User: Which surface of the target, a bacterial antibiotic biosynthesis monooxygenase, does this nanobody cover?

Target: MDLRPVSKGIGIIILVIDGGAGQLPNVIGIGVEHMYVATNRIKVKKGFGKDMEELFRSRGEVAKEPGFIDFELWQQEGVDEHEEYLVVSRWESEEHHNQWTRSDSFKAAHSGPPTDYIMGRGEFSSYQIRLAYPAEK

Starting binder: QVQLQESGGGLVQPGGSLRLSCAASGFTISEYVMSWVRQAPGEGREWVSTIFPVDGDAYYADSVKGRFTIARDNVKNTLYLLMDSLKSDDTAVYYCARAENPWFPSYYWGQGTQVTVSS

Predicted starting complex, target first:
Amino acid sequence: MDLRPVSKGIGIIILVIDGGAGQLPNVIGIGVEHMYVATNRIKVKKGFGKDMEELFRSRGEVAKEPGFIDFELWQQEGVDEHEEYLVVSRWESEEHHNQWTRSDSFKAAHSGPPTDYIMGRGEFSSYQIRLAYPAEK
Amino acid sequence: QVQLQESGGGLVQPGGSLRLSCAASGFTISEYVMSWVRQAPGEGREWVSTIFPVDGDAYYADSVKGRFTIARDNVKNTLYLLMDSLKSDDTAVYYCARAENPWFPSYYWGQGTQVTVSS
Repeated sequence: MDLRPVSKGIGIIILVIDGGAGQLPNVIGIGVEHMYVATNRIKVKKGFGKDMEELFRSRGEVAKEPGFIDFELWQQEGVDEHEEYLVVSRWESEEHHNQWTRSDSFKAAHSGPPTDYIMGRGEFSSYQIRLAYPAEK
Repeated sequence: QVQLQESGGGLVQPGGSLRLSCAASGFTISEYVMSWVRQAPGEGREWVSTIFPVDGDAYYADSVKGRFTIARDNVKNTLYLLMDSLKSDDTAVYYCARAENPWFPSYYWGQGTQVTVSS
């Protein structure tokens, strides 16, 4: 079986090796306990959710940062008086996330007009992945 | 409880100087992206300056570069805006602002302090 890195951005390179009968090759690197997850909860004035989603489409520069894995924007269901989102970003480490917050691209993103449709305080949380259990397929 | 209280505004003649202060409580200012934003009558809010956590890198709007300086005093937990060579166009309410997320400029706002530059 060919071997290739499957979790190059996590700081662990684990080769997938085909096993014999009764053993299955594992996808290695998925759910690694060292991955750092940062979340930002954001409330948006009703009617401005699409504007905020479009703003995040323009954040492609973060994808060039060392140790960046991905981000997702989750819209909270069942909220009527405003729109509410969770920005979930995944990093190889907390150090990589912190390096992004010191980067020129991060600083440039904060050197412009305020986004007036954002309501209230944002909420930040951080996580380490302790267990990932992928579906069988 | 997060609070931001601006002070130091007032009436000044063109070419004059002022120092604005923003006393912060409920959080440590050196850990946050902190900004000054101003609003002239009938205008939208205009970004003025930002100071970043830890290293203290500072950025300025083109309209104020070379005239304004953002600074912080971590012991007093206070943000400053030192304004020199003031012009009538600098007349505005000045707000101290704490960034609320790392993705774009959205803020928790102070109450504002009025700066009036007139002859």

Advisor: Its CDR3 loop reaches into a largely hydrophobic pocket between helices and strands, lined by target F56, F71, V87 and W100. CDR1 and CDR2 meet the helix carrying target K107 and H110, while CDR3 and the framework cover the loop through target P114 and R121. Numbering is sequential along each chain. None of these binders has been made or tested; structures and outcomes alike are predictions.

User: In the first round, binder E100 and Y108 both rest against target R121. How would binding shift with E100A+Y108D?

Advisor: It would probably not shift. Binder D108 forms a salt bridge with target R121, while A100 only grazes target G122, so gain and loss may cancel. The starting design remains the parent sequence, the best so far, on which each round builds.

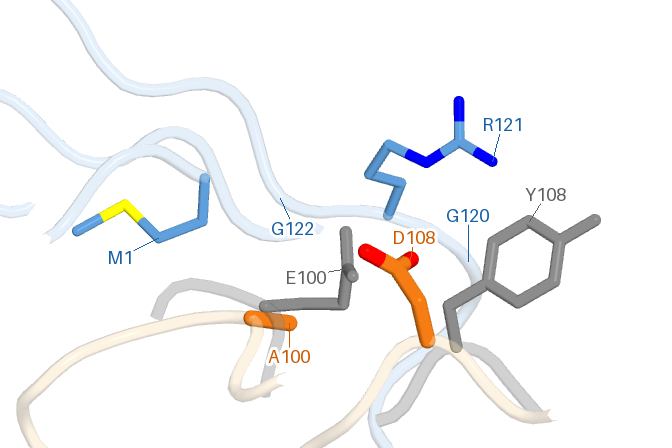
E100A+Y108D beside target R121 and G122, with old side chains gray, new ones orange and target residues blue. Only one of the repeated predictions is pictured each time, with dashes for its possible hydrogen bonds; the text goes by what most predictions agree on, which may be fewer bonds.

User: Binder N101 and P102 make backbone hydrogen bonds to target H110, and P102 touches target N40, W100 and F106. Binder Y107 and Y108 meet target P114 and R121. Would you expect N101Y+P102I+Y107L+Y108D to help?

Advisor: No, it should greatly hinder engagement. No reliable binding pose emerges. Y108D is tolerated in the previous round, so suspicion falls on the other three.

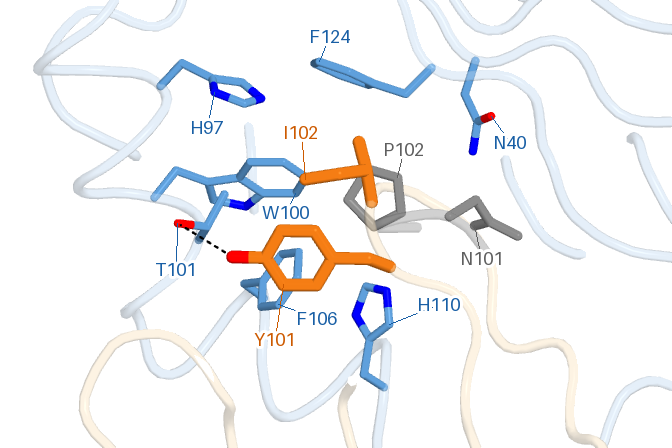
N101Y+P102I near target N40, W100 and H110.

User: Binder W103 fills the pocket around target F56, F71 and W100, while binder P105 touches target P114 and hydrogen-bonds to target T115. Evaluate W103S+P105Y: better, worse or equivalent?

Advisor: A far worse binder is predicted, with no dependable placement. Serine probably leaves the pocket underfilled, and losing proline may loosen the loop.

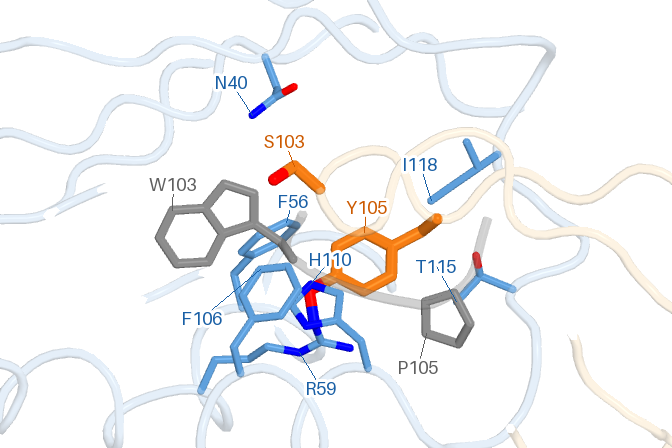
W103S+P105Y near target F56, R59 and T115.

User: Judge E100W+W103A, which changes the binder's contact with target R121 and that same pocket tryptophan: does binding drop?

Advisor: Yes, predicted binding drops steeply, and the pose is uncertain. A tryptophan elsewhere in the loop apparently cannot replace the one in the pocket.

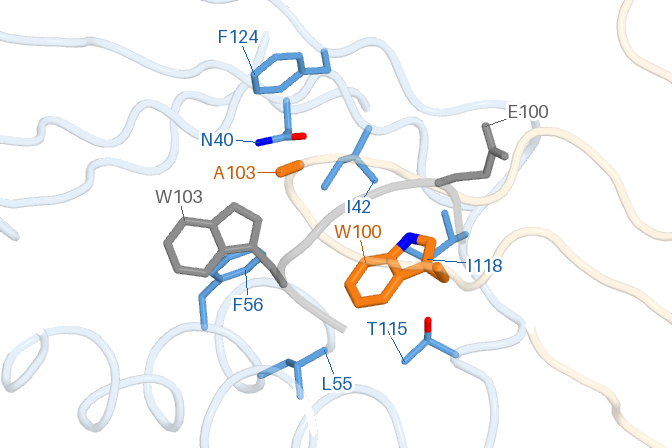
E100W+W103A laid onto the parent's pose, near target L55, F56 and I118.

User: Binder V33 touches target F106 and H110, and binder Y59, N101 and Y107 meet target K107, H110 and P114, respectively. How would binding shift with V33Y+Y59S+N101F+Y107W?

Advisor: It would likely weaken greatly. The binder finds no convincing position. Three enlarged side chains may crowd the interface, though none can be singled out.

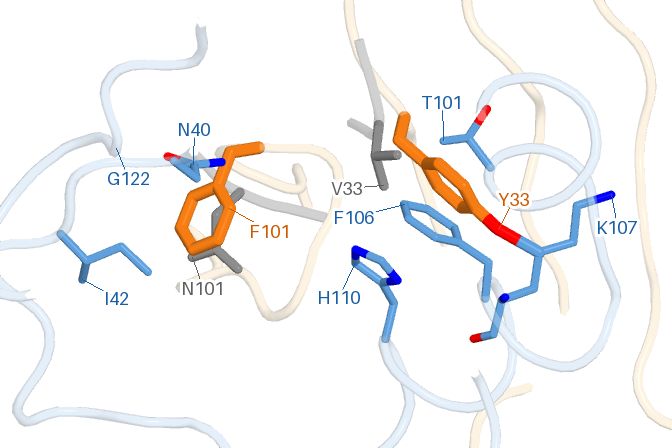
V33Y+N101F near target F106, K107 and H110.

User: Binder E100 lies against target R121, and binder P102 against target N40, W100 and F106. Would you expect E100N+P102Q to help?

Advisor: Yes, it should help. Binder N100 hydrogen-bonds to the backbone of target G120. Binder Q102 keeps the proline's packing partners, reaches target F124 and hydrogen-bonds to target N40 and H97. The amides probably satisfy polar groups around the pocket, outweighing contacts lost by binder W47 and T50. Both mutations enter the parent sequence.

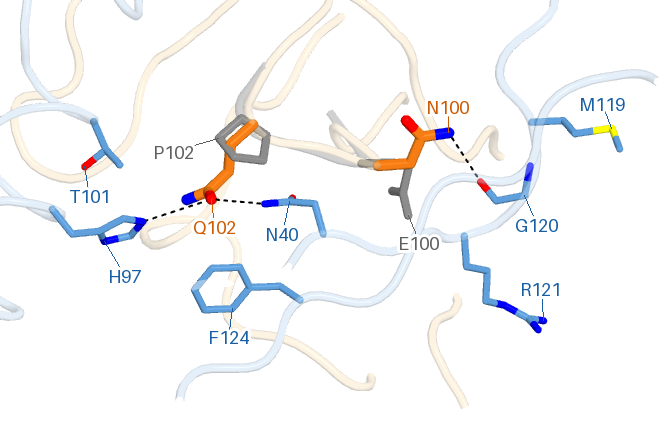
E100N+P102Q near target N40, H97 and G120.

User: Binder V33 touches target F106 and H110, and binder D55 pairs with target K107. Binder F104 contacts target L55, F56, R59 and I118, the last shared with binder S106. Evaluate V33L+D55E+F104N+S106H.

Advisor: It is predicted to be far worse, without a trustworthy pose. Placing polar asparagine among hydrophobic side chains is one plausible cause.

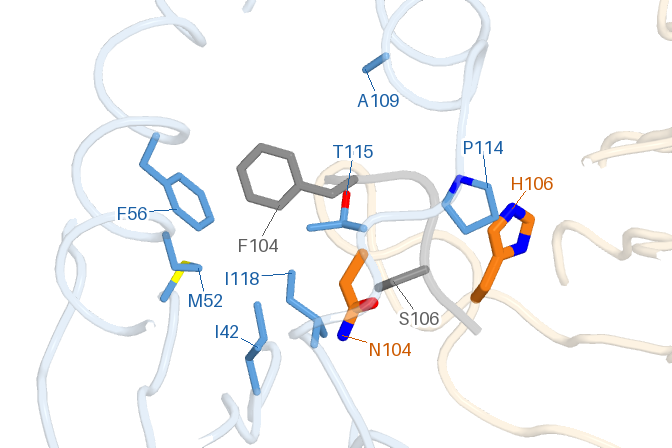
F104N+S106H laid onto the parent's pose, near target M52, F56 and I118.

User: Binder F104 and S106 still hold those contacts, binder V54 touches target R102, and binder A99 has no steady partner. Judge V54F+A99L+F104P+S106T: does binding drop?

Advisor: No, predicted binding climbs. Binder L99 meets target H110, binder P104 nestles against target I42, M52 and I118, and binder T106 hydrogen-bonds to the backbone of target R121. Binder F54 makes no lasting contact. The pose shifts, giving binder R45 a salt bridge with target D116. Proline may stiffen the loop while keeping it nonpolar, but the credit belongs to the set. All four join the parent sequence.

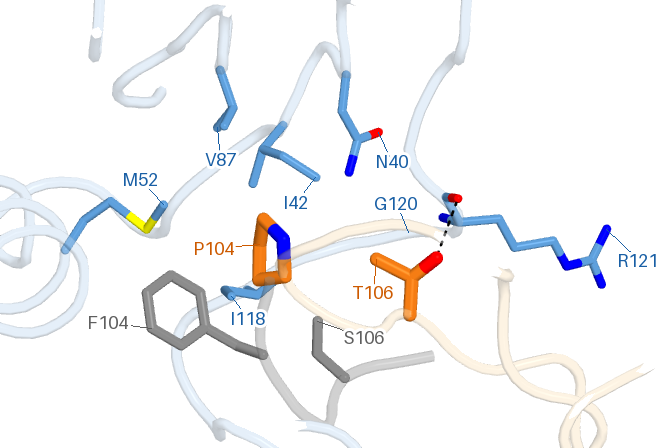
F104P+S106T near target I42, M52, I118 and R121.

User: Binder V33 and P105 now touch target H110, while binder W103 and P104 occupy the pocket. How would binding shift with V33S+W103Y+P104W+P105H?

Advisor: It would likely weaken sharply, leaving no clear pose. Replacing both prolines and the tryptophan probably spoils the shape of the loop tip.

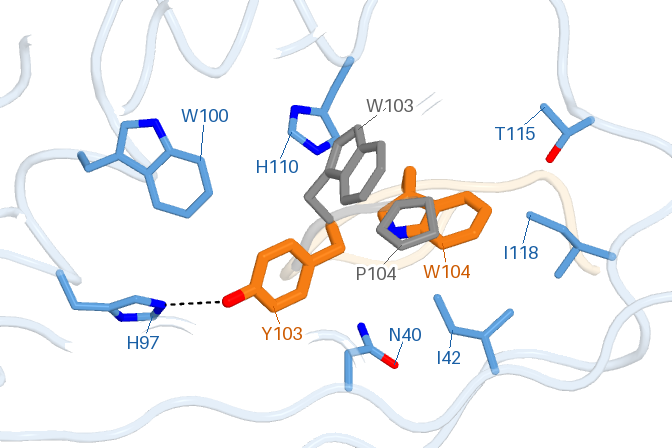
W103Y+P104W near target I42, W100 and I118.

User: Binder N101 only brushes target T101 and F106, while binder T106 bonds to the backbone of target R121. Would you expect N101Y+T106Y to help?

Advisor: No, it should hinder engagement severely. Binder Y101 finds no steady partner, and Y106 lies along target I118, M119 and G120 without the threonine's hydrogen bond. The added bulk seems a poor exchange for that bond.

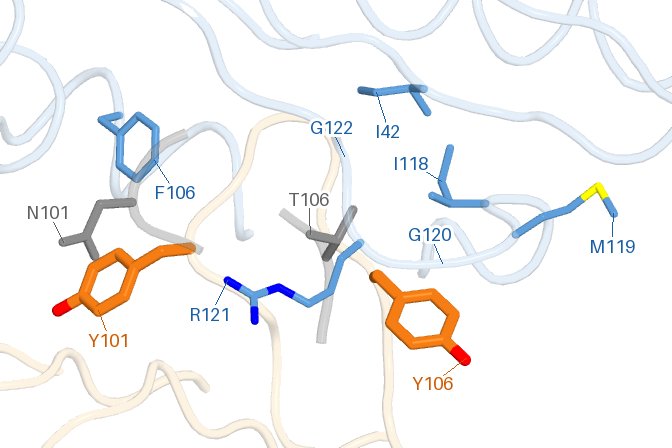
N101Y+T106Y near target F106, I118 and R121.

User: Binder D55 pairs with target K107, binder P104 sits by target I42, M52 and I118, and binder T106 and Y107 meet target R121 and P114. Evaluate D55Y+P104F+T106D+Y107V.

Advisor: Expect a far worse binder, with its placement unresolved. Phenylalanine fits binder position 104 in earlier designs, so its altered surroundings or the other mutations, including removal of a salt-bridging charge, may be responsible.

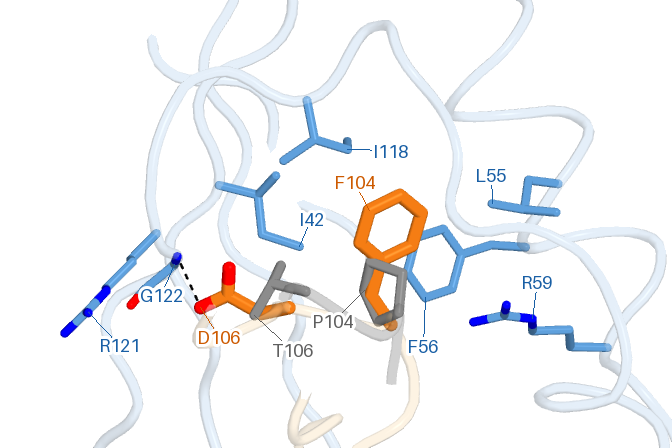
P104F+T106D near target F56, I118 and R121.

User: Binder V33, N100, Q102 and P105 all contact target H110, and Q102 also touches target N40 and F124. Judge V33N+N100E+Q102Y+P105V: does binding drop?

Advisor: Yes, modelled binding drops heavily. Binder V105 still meets target H110, but binder N33 and E100 merely skim it, and binder Y102 retains only target F124. Binder W103 also loses target M52 and L55, suggesting a less well seated loop.

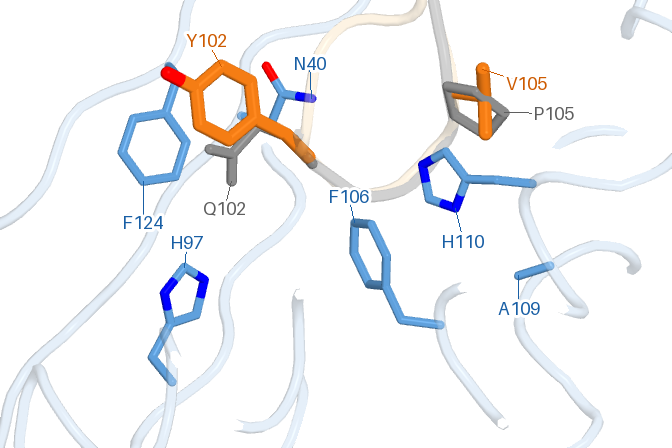
Q102Y+P105V near target N40, H110 and F124.

User: Binder Q102 rests on target N40 and F124, and binder Y107 on target P114. How would binding shift with Q102L+Y107W?

Advisor: It would likely weaken. Both replacements keep the same partners, so the contacts do not explain the decline.

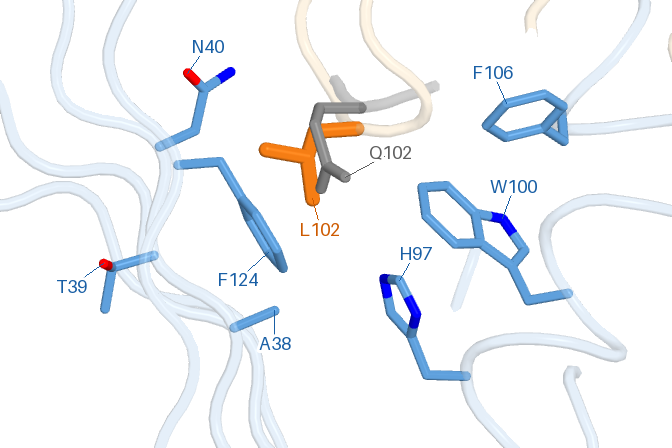
Q102L near target N40, H97 and F124.

User: Binder F52 touches target K107 and H110, binder D55 pairs with that lysine, and binder Q102 and W103 meet target N40 and the pocket. Would you expect F52D+D55Y+Q102M+W103S to help?

Advisor: No, engagement should suffer badly. No credible pose appears, perhaps because the pocket anchor and the grip on the helix are disturbed together.

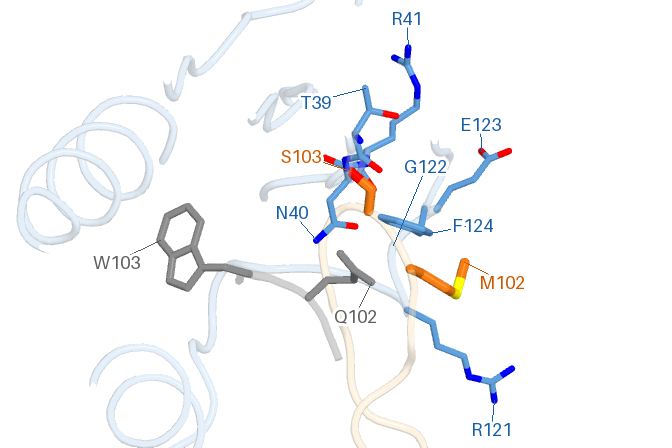
Q102M+W103S laid onto the parent's pose, near target N40 and F124.

User: Binder T50 bonds to the backbone of target H110, binder D55 and Y59 hold target K107, and binder Y108 touches target R121. Evaluate T50H+D55Q+Y59W+Y108Q.

Advisor: The prediction is a far worse binder. Binder H50, W59 and Q108 keep those partners, but Q55 loses the salt bridge to target K107. That missing charge is the most visible suspect, though it is not isolated.

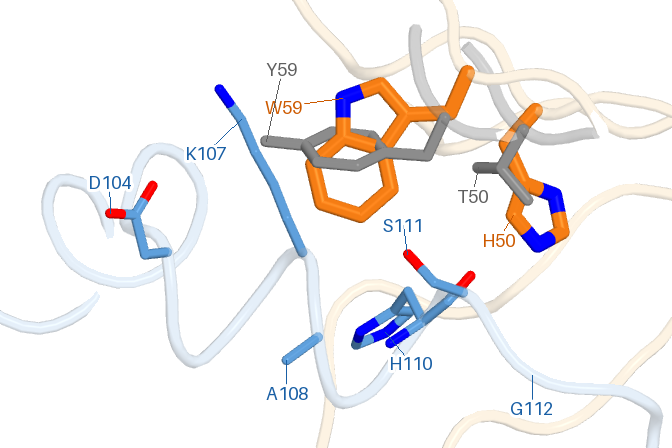
T50H+Y59W near target K107, H110 and S111.

User: Binder F52 leans on target K107 and H110, and binder Q102 on target N40 and F124. Judge F52Y+Q102L: does binding drop?

Advisor: Yes, computed binding falls a long way. Binder L102 keeps its partners, and Y52 hydrogen-bonds to the backbone of target K107 and H110. However, binder T50 loses its hydrogen bond, and binder W47 and Y59 lose contacts. Accommodating the new hydroxyl may displace these neighbours, although Q102L could also contribute.

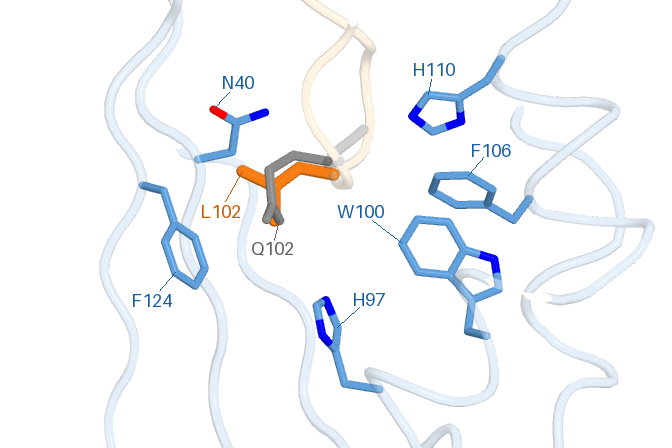
Q102L near target N40, H110 and F124.

User: Binder N100 bonds through its backbone to target H110, and binder Y107 covers target P114. How would binding shift with N100D+Y107N?

Advisor: It would likely become much weaker. Both interactions give way to glancing contacts. Asparagine probably cannot supply the broad surface that an aromatic ring offers proline, and the new charge may unsettle the loop.

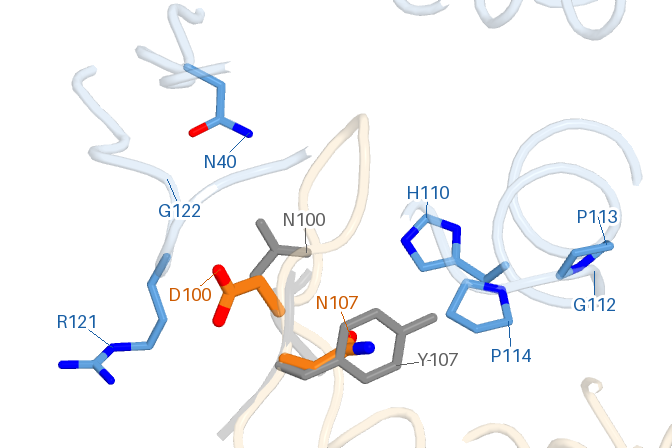
N100D+Y107N near target H110, P114 and R121.

User: Binder Q102 touches target N40 and F124, and binder P104 touches target I42, M52 and I118. Would you expect Q102P+P104F, restoring two starting residues, to help?

Advisor: No, it should strongly hinder engagement. Binder P102 regains target W100 and F106, and binder F104 regains target L55 and F56, but binder R45 loses target P114 and D116. Better local packing may come at the expense of the shifted pose.

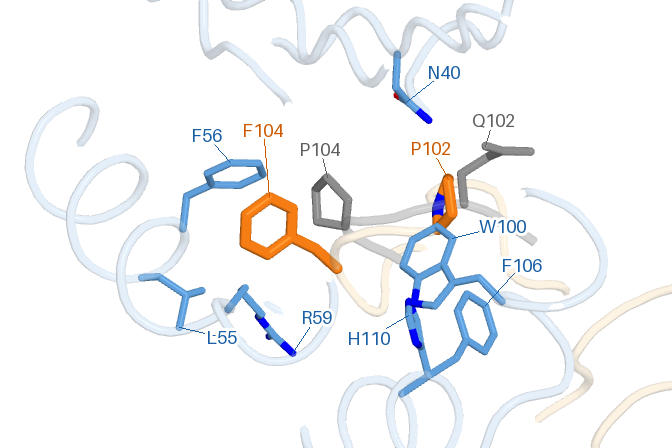
Q102P+P104F near target N40, F56 and W100.

User: Which design is best overall?

Advisor: The parent sequence carrying V54F+A99L+E100N+P102Q+F104P+S106T. It is predicted to bind far better than the start, with a confidently modelled interface.

Final binder: QVQLQESGGGLVQPGGSLRLSCAASGFTISEYVMSWVRQAPGEGREWVSTIFPFDGDAYYADSVKGRFTIARDNVKNTLYLLMDSLKSDDTAVYYCARLNNQWPPTYYWGQGTQVTVSS

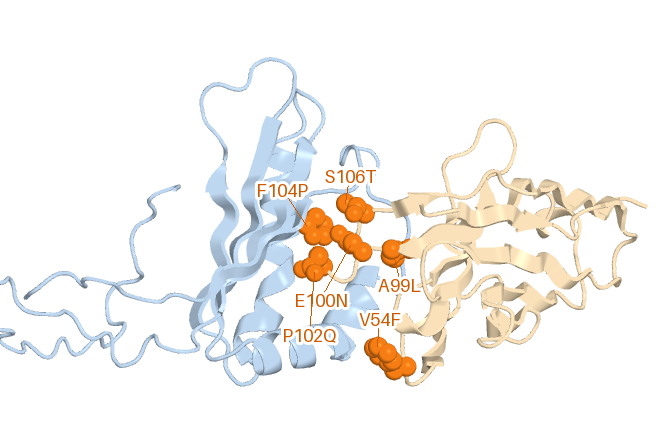
The whole final complex, target pale blue and binder pale orange, with side chains that differ from the start as orange spheres.

User: What does this target want from a binder?

Advisor: The predictions favor a large aromatic anchor, binder W103, in the hydrophobic pocket, followed by compact P104 and P105. Around that tip they favor neutral polar side chains at binder N100, Q102 and T106, with nonpolar L99 against target H110. Acidic binder D55 and D57 pair with target K107, flanked by aromatic binder F52 and Y59. Binder Y107 and W109 cover target P114, and binder R45 pairs with target D116.

They disfavor variants that replace binder W103, put an aromatic ring at binder position 101, remove the charge at 55, add a hydroxyl at 52 or shrink 107. Because every round combines mutations, these preferences for single positions remain inferences.